Side-chain changes in an antibody Fv modelled against an ArsR-type helix-turn-helix protein

The starting design was an antibody Fv directed at an HTH arsR-type domain-containing protein from the Patescibacteria group. Structures and binding effects alike were computed in silico, not measured.

Target: MTKIKTSKQLERHFKGVANHRRIEILFLIQKLDGITLDEIAERIRCNIKTTSEHARRLTQAGLVNKRYQGREVAHSLSPYGKKFFSFIRTFSHS

Starting heavy (HC) and light (LC) chains, each numbered sequentially: VH: EVKLLESGPGLVAPSESLSITCTISGFSVSKNDFSWIRQPPGKGLEWLGVIDYDGDTNFNSLFKSRLSITRDNSKSQVFLEMDSLQTDDTAMYYCAKDLKRMGFIYWGQGTSVTVSS VL: EIVMTQSPKFMSTSIGDRVNITCKATQNVNDALTWYQQKPGQSPQALIFLADMRDTGVPARFTGSGSGTDFTLTINNVKSEDLADYFCLQDKQKPFTFGSGTKLEIK

This is the structural model for those sequences.
Amino acid sequence: MTKIKTSKQLERHFKGVANHRRIEILFLIQKLDGITLDEIAERIRCNIKTTSEHARRLTQAGLVNKRYQGREVAHSLSPYGKKFFSFIRTFSHS
Amino acid sequence: EVKLLESGPGLVAPSESLSITCTISGFSVSKNDFSWIRQPPGKGLEWLGVIDYDGDTNFNSLFKSRLSITRDNSKSQVFLEMDSLQTDDTAMYYCAKDLKRMGFIYWGQGTSVTVSS
Amino acid sequence: EIVMTQSPKFMSTSIGDRVNITCKATQNVNDALTWYQQKPGQSPQALIFLADMRDTGVPARFTGSGSGTDFTLTINNVKSEDLADYFCLQDKQKPFTFGSGTKLEIK
């Protein structure tokens, strides 16, 4: 049985992505599952410190999962992150 | 502010060797890969090879026997050397930051090399 | 080696027109496809990476589409500053290979 999220729970997801850099990062992770923080920073042309904060906010919002691979951190979309990506993409075409 | 700047000899006689230096500023070179690309006059782009952050190289098989790519992280420099030049090696030579799977970002302005007797 | 077949070789168009440039790979390159613009006398500049993501500062009238083996660069509402050569690049596997290029001319 699928639980229906409250408006407050939904607010968490939306606030986590309400930034153009974090939207770009979601698209990047969707295309390159397992992308590292350094790779994200290079492609969006943002310093590593700011990029790390963006990634942390996406994780806290439940949209991105982190996986440790030695000293590197791999990023992937959570199941809800995949749903959220699809939703955002619908608006980017409209 | 990221910059890559190629410096080469300009004119080279046939059968001689080419040496080009790419000087990088605005970011740390030690964790980055660099590709060399050339463009003959009026023609398309040709990938020559790459040097990764560990110093490992991979060359386009068309040029493999004549190429050497090295790096000096302390000077923020990457080097291209090519042996036995012929007139069809005349081209603009570029260095570029290689973002594996995400293309080449930050190209140098290029250095023109003419091979003529 | 993955061969990138680009077409057309030449395109003559008018300001305001819509232009399509295609690249076809002999093998699956997933989304590892980058489009470059090269204006006369300049080095290449990235337009689109990962098949459909615009690089920083690239106008919205440039769009990329496709995946796998068939890719298209679309230029909507062509402007005079779009006079350039256009190239695709696959960097899925070495050797990295470019399309042969498309020269876009403005009537």

The Fv sat on a largely helical surface of the target. HC CDR3 covered target L32, I35, E39, E42, R43 and R45. LC CDR2 and the adjoining framework met target F27, L28, K31, L32, R43 and R45, while LC CDR1 also reached target K31. Each round started from the best design so far, called the working design.

Round 1. HC R101K was combined with LC F49I. HC R101 had packed against target L32 and formed a salt bridge with E39, while framework residue LC F49 lay against target L28 and R43. Introducing the pair sharply decreased predicted affinity, and the starting design was retained. No reliable pose emerged, so neither change could be singled out.

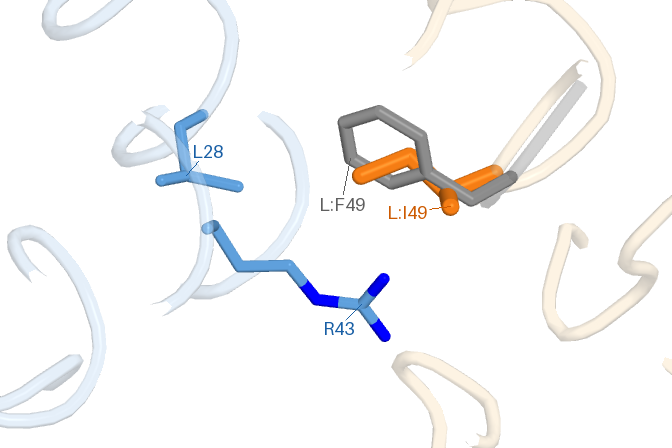
LC F49I beside target L28 and R43, with the old side chain gray, the new one orange and target residues blue. Throughout, dashed lines are the polar contacts of just the one model drawn; a bond that most other predictions lack is treated as absent in the text.

Round 2. HC K97R and LC D31L replaced residues that formed salt bridges with target E42 and K31, respectively. Together they were predicted to improve binding, and both entered the working design. HC R97 kept the bridge and also packed against target E42, while LC L31 traded charge pairing for packing. Elsewhere, HC K31 paired with target E72, HC V29 reached target E42 and LC T56 reached target R45, although LC L50 lost a backbone hydrogen bond. The broader interface may explain the gain.

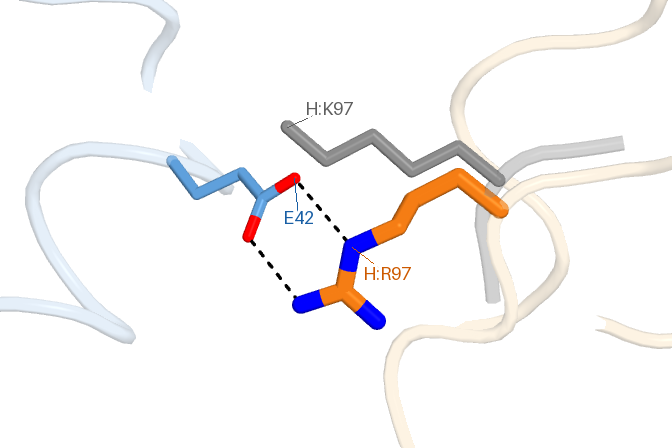
HC K97R beside target E42.

Round 3. HC F27Y added a hydroxyl to a CDR1 ring that had no stable target contact. The mutant was expected to bind more avidly than the working design and replaced it. HC Y27 made no stable contact either, and HC V29 and Y106 lost their packing, so the contacts did not explain the improvement.

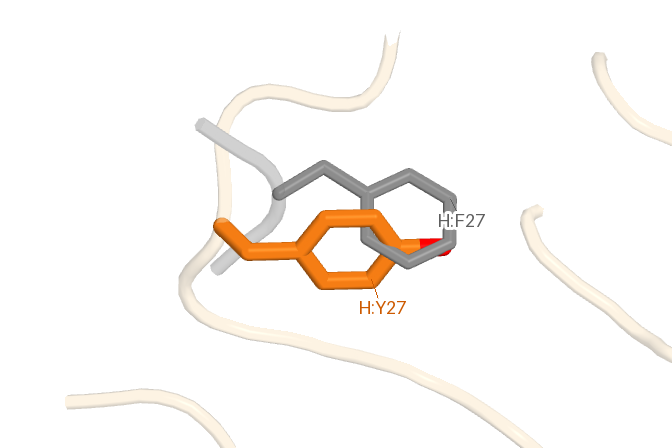
HC F27Y, with no target residue near enough to show.

Round 4. HC D98L and LC A32V altered two CDR residues that did not consistently touch the target. The variant's modelled affinity seemed about the same, and it was set aside. Neither new side chain engaged the target. HC M102 gained a backbone hydrogen bond to target R43, HC I105 shifted from target R45 to E42, and HC K31 lost its salt bridge, perhaps offsetting one another.

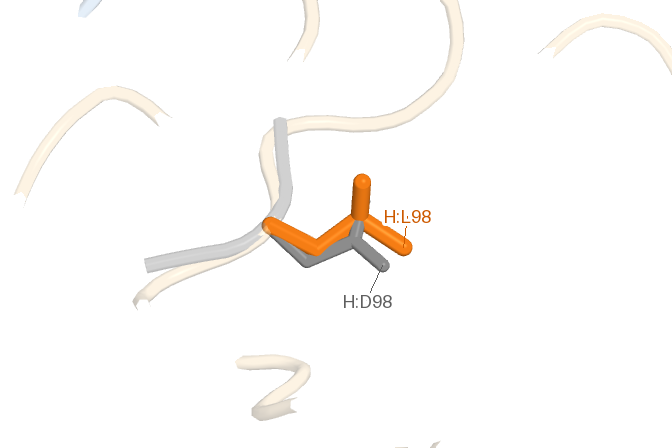
HC D98L, with no target residue within drawing range.

Round 5. HC R101K alone shortened the side chain that contacted target L32 and E39. It left predicted affinity essentially unchanged and was not kept. The lysine held neither contact, suggesting that both were dispensable. This implicated LC F49I in round 1, although the background had since changed.

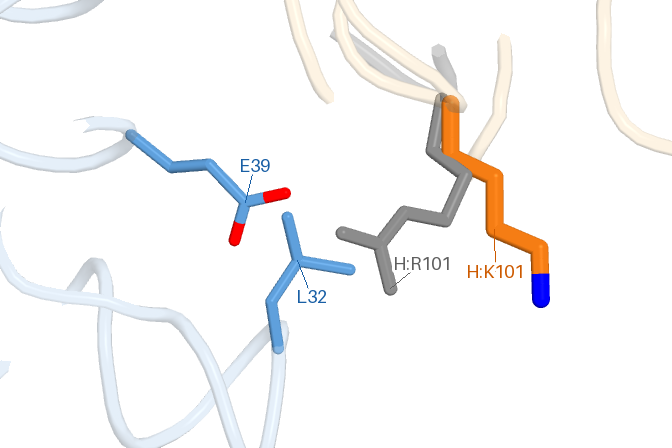
HC R101K beside target L32 and E39.

Round 6. LC A32V alone enlarged a CDR1 residue with no persistent target contact. It was predicted to make little difference to binding and was dropped. The valine also stayed clear of the target, so its extra methyl groups apparently had nothing to pack against.

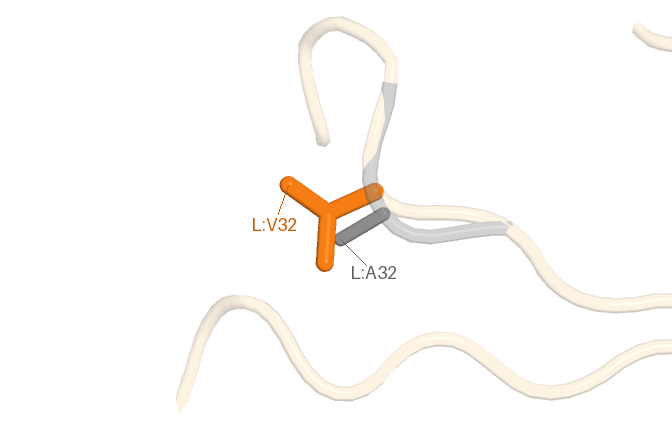
LC A32V, with no target residue near enough to show.

Round 7. LC K92L removed a charge from a CDR3 position lacking stable target contacts. The mutant was expected to bind much as the working design did and was not adopted. The leucine remained unengaged, and new contacts from HC M102 to target R43 and HC I105 to target E42 brought no evident benefit.

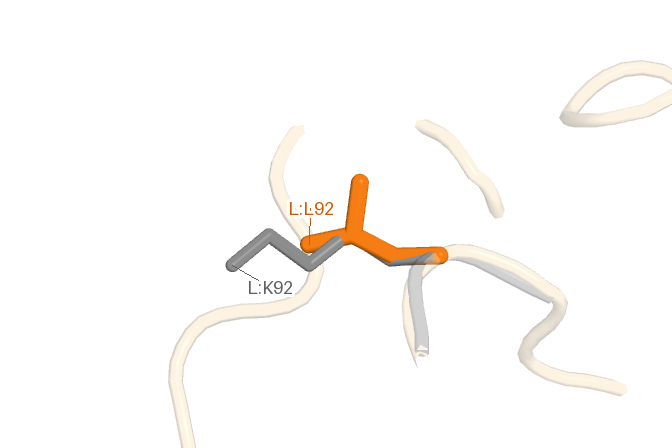
LC K92L, with no target residue within drawing range.

Round 8. HC L99F was combined with LC L31F/D52T. HC L99 had packed against target E42 and R43, while LC L31 touched target K31 and LC D52 formed a salt bridge with it. Modelled affinity appeared lower, and the variant was discarded. Both phenylalanines kept the packing, with HC F99 also reaching target E39, but LC T52 offered only a hydrogen bond. HC I105 lost target R45, and HC K31 lost its bridge to target E72. Weaker charge pairing or added bulk could have been responsible.

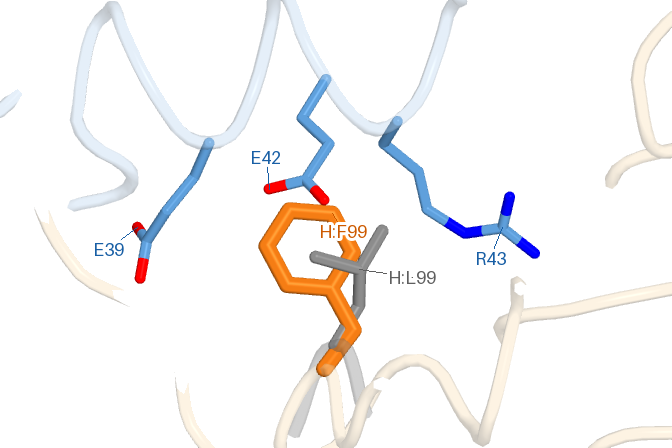
HC L99F beside target E39, E42 and R43.

Round 9. HC D56K was combined with LC L31E/K92L. Of the old residues, only LC L31 had a stable contact, with target K31. Introducing the three increased predicted affinity, and all entered the working design. LC E31 both packed against target K31 and formed a salt bridge, whereas aspartate and leucine had each done only one. LC L50 regained its backbone hydrogen bond, and HC K31 and I105 added packing on target E72 and E42, respectively. The glutamate was a plausible but unisolated cause, as the other new residues made no stable contact.

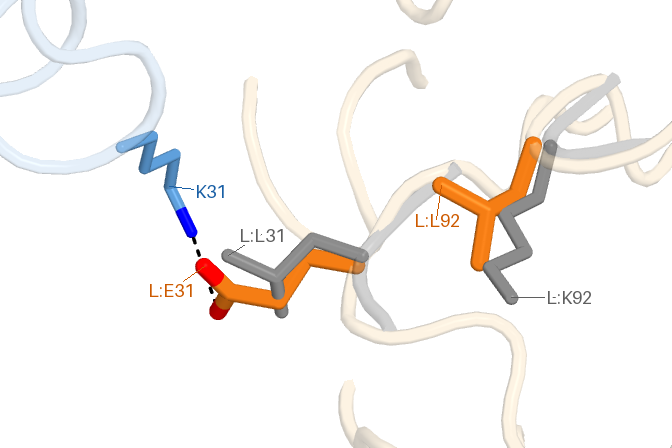
LC L31E and LC K92L, shown with target K31.

Round 10. HC Y27I/L99V was combined with LC F49Q. By now HC Y27 packed against and hydrogen-bonded to target E42. HC L99 touched target E42 and R43, and LC F49 touched target R43. The changes were predicted to impair binding severely and were rejected. The Fv could not be placed reliably, possibly because three supports for these adjacent target residues were altered at once.

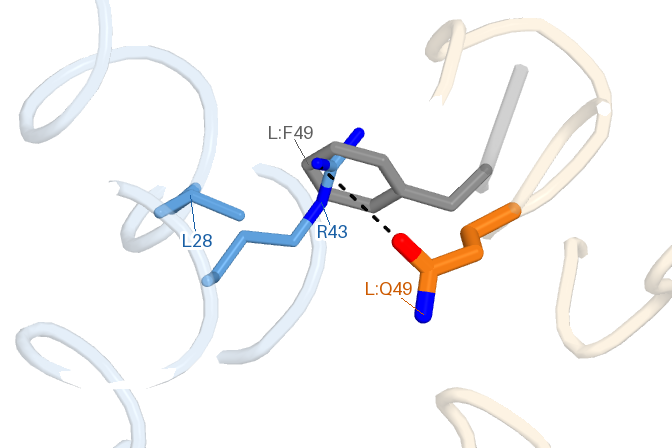
LC F49Q beside target L28 and R43.

Round 11. HC L99G/R101L was combined with LC L50P. HC L99 had covered target E42 and R43, HC R101 touched target L32, and LC L50 packed against target K31 and L32, with a backbone hydrogen bond to the former. The mutant was expected to bind far less avidly and was dropped. No dependable pose resulted. Glycine removes side-chain packing and proline restricts the backbone, so either might have contributed.

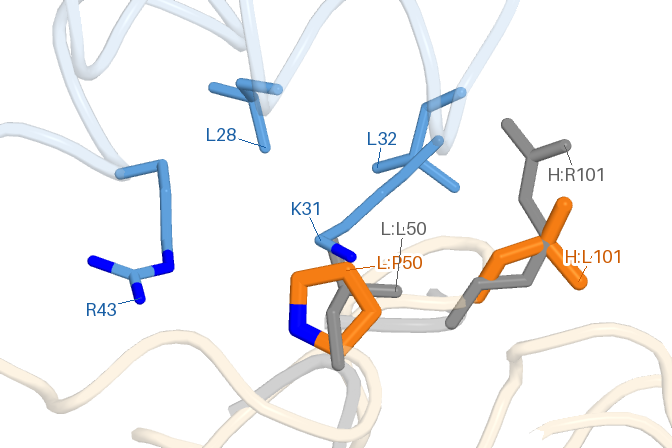
LC L50P and HC R101L beside target L28, K31, L32 and R43.

Round 12. LC L50D alone put a carboxylate where leucine had lain against target K31 and L32. Modelled affinity seemed far lower, and leucine was retained. There was again no credible pose. Despite the nearby lysine, this position apparently needed a nonpolar side chain to cover target L32, which would also fit round 11.

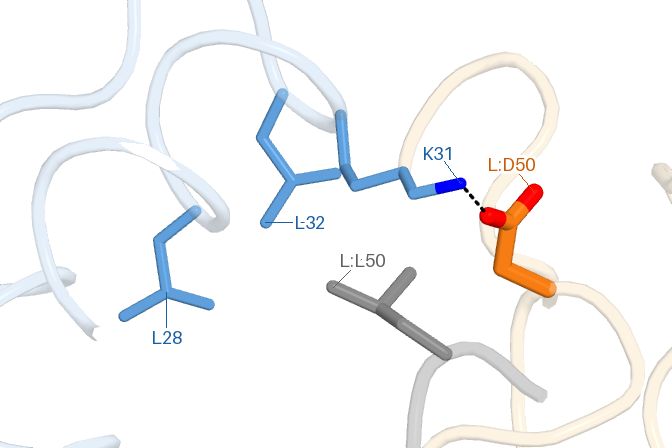
LC L50D beside target L28, K31 and L32.

Round 13. HC Y27F/I105L removed the hydroxyl bonded to target E42 and moved a branch in the CDR3 side chain. HC I105 had packed against target E42, R43 and R45, with a backbone hydrogen bond to the last. Introducing the pair decreased predicted affinity, and neither was kept. HC F27 only grazed target E42, HC L105 retained only that residue, and HC K31 lost target E72. Both changes may have mattered, and round 3 had already favored tyrosine.

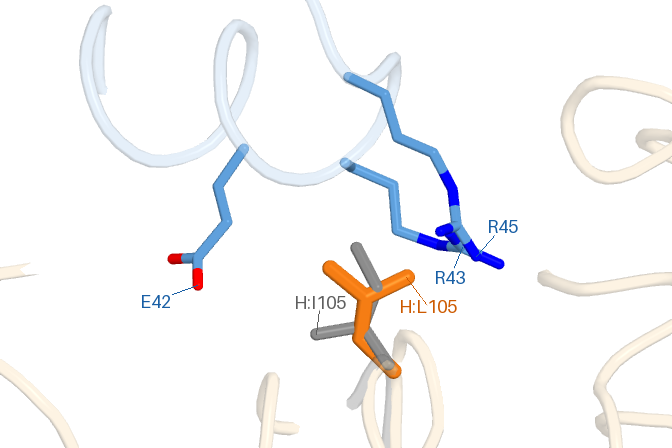
HC I105L beside target E42, R43 and R45.

Round 14. HC V29S/Y106G was combined with LC F49L. HC V29 had brushed target D38 and E42, HC Y106 had brushed target E42 and R45, and LC F49 packed against target R43. The combination was predicted to weaken binding greatly and was discarded. No trustworthy pose was found. Loss of the ring beside target R43 was one suspect, although glycine could also have loosened HC CDR3.

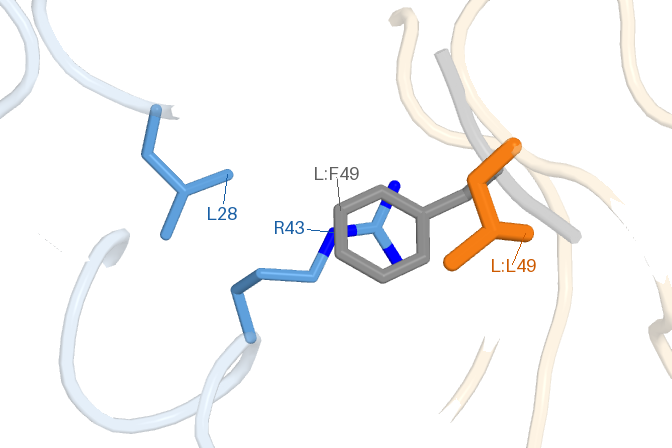
LC F49L beside target L28 and R43.

Round 15. HC R97Y was combined with LC F49R/D55N. HC R97 had formed a salt bridge with target E42, LC D55 bridged to target R43 and R45, and LC F49 lay against target R43. The mutant was expected to bind much less avidly and was rejected. Its pose remained uncertain. Removing both charged partners while placing arginine beside arginine likely spoiled the charge match.

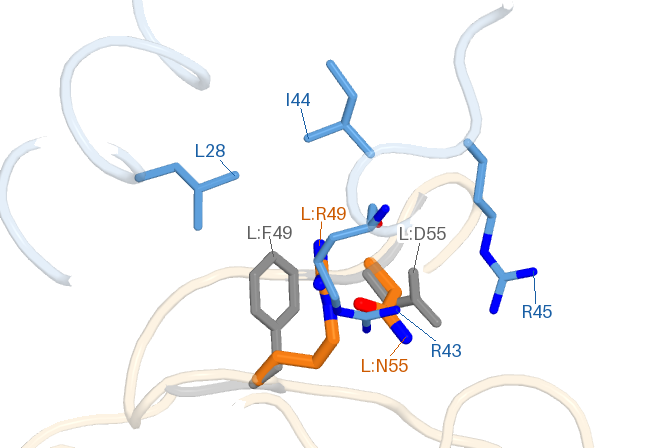
LC D55N and LC F49R overlaid on the earlier design's pose, beside target L28, R43, I44 and R45.

Round 16. HC I105W alone enlarged the residue spanning target E42, R43 and R45. Modelled affinity appeared far lower, and isoleucine stayed. The tryptophan touched only target R43. HC Y27 lost target E42 and HC R97 no longer packed against it, although LC F49 gained target L28. The indole was probably too bulky for the site.

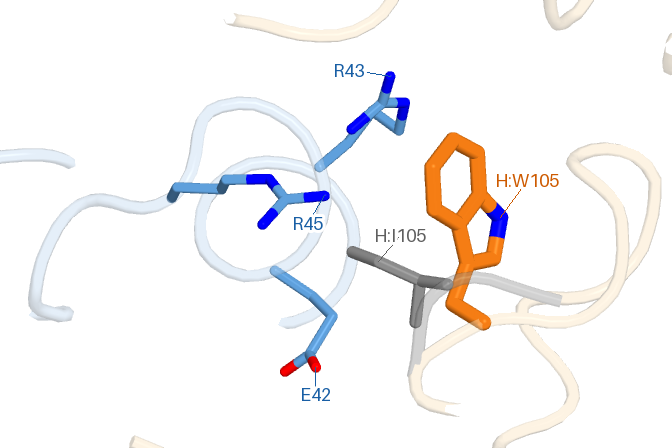
HC I105W beside target E42, R43 and R45.

Round 17. HC I105Y was combined with LC T56W. HC I105 had spanned target E42, R43 and R45, while LC T56 packed against target R45 and hydrogen-bonded to the backbone of target I44. Introducing both greatly decreased predicted affinity, and neither was adopted. HC Y105 touched both arginines and hydrogen-bonded to target R45 but lost E42. LC W56 kept the packing without the hydrogen bond, and LC D55 lost its bridge to target R45. Two large rings may have crowded this loop.

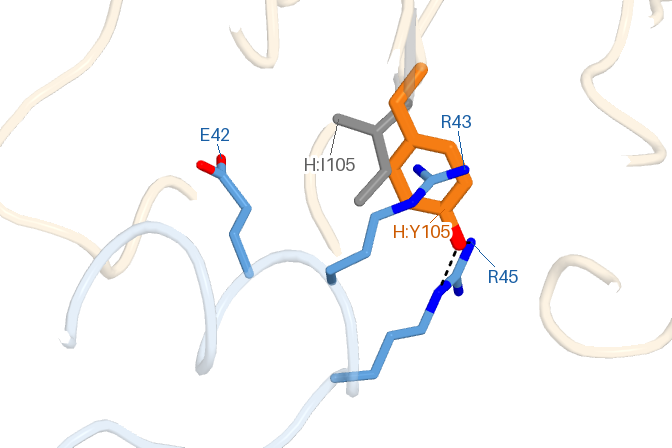
HC I105Y beside target E42, R43 and R45.

The best design was that of round 9, carrying HC F27Y/D56K/K97R and LC D31E/K92L. It was predicted to bind far better than the starting design, with moderate confidence in the modelled interface.

Final sequences: VH: EVKLLESGPGLVAPSESLSITCTISGYSVSKNDFSWIRQPPGKGLEWLGVIDYDGKTNFNSLFKSRLSITRDNSKSQVFLEMDSLQTDDTAMYYCARDLKRMGFIYWGQGTSVTVSS VL: EIVMTQSPKFMSTSIGDRVNITCKATQNVNEALTWYQQKPGQSPQALIFLADMRDTGVPARFTGSGSGTDFTLTINNVKSEDLADYFCLQDLQKPFTFGSGTKLEIK

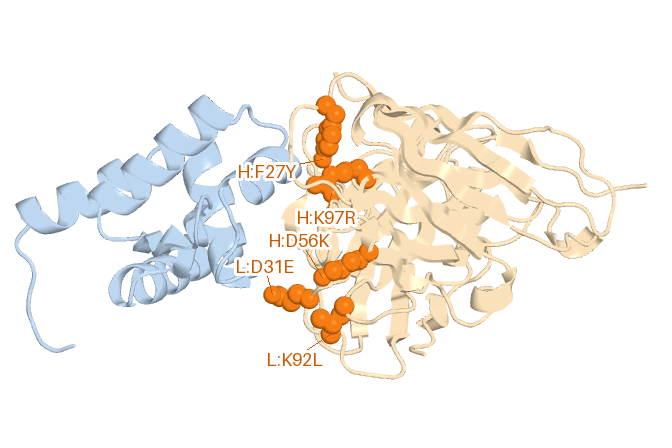
The final complex, with the target pale blue, the binder pale orange and side chains differing from the start as orange spheres.

Overall, the predictions favored matched charges around closely fitting nonpolar side chains. Target K31 was best served by acidic LC E31 and D52, and target R43 and R45 by LC D55. Target E42 was met by basic HC R97 and the hydroxyl of HC Y27, and target E72 by HC K31. Between these, LC L50 and M53 and HC L99, M102 and I105 supplied packing, while LC T56 bonded to the target backbone. The clearest things to avoid were an acid at LC 50 and tryptophan at HC 105, where no replacement tried matched isoleucine. Every variant lacking LC F49 was predicted to bind far worse, favoring retention of the ring, although it was never changed alone. HC R101K, LC A32V and LC K92L each made little predicted difference.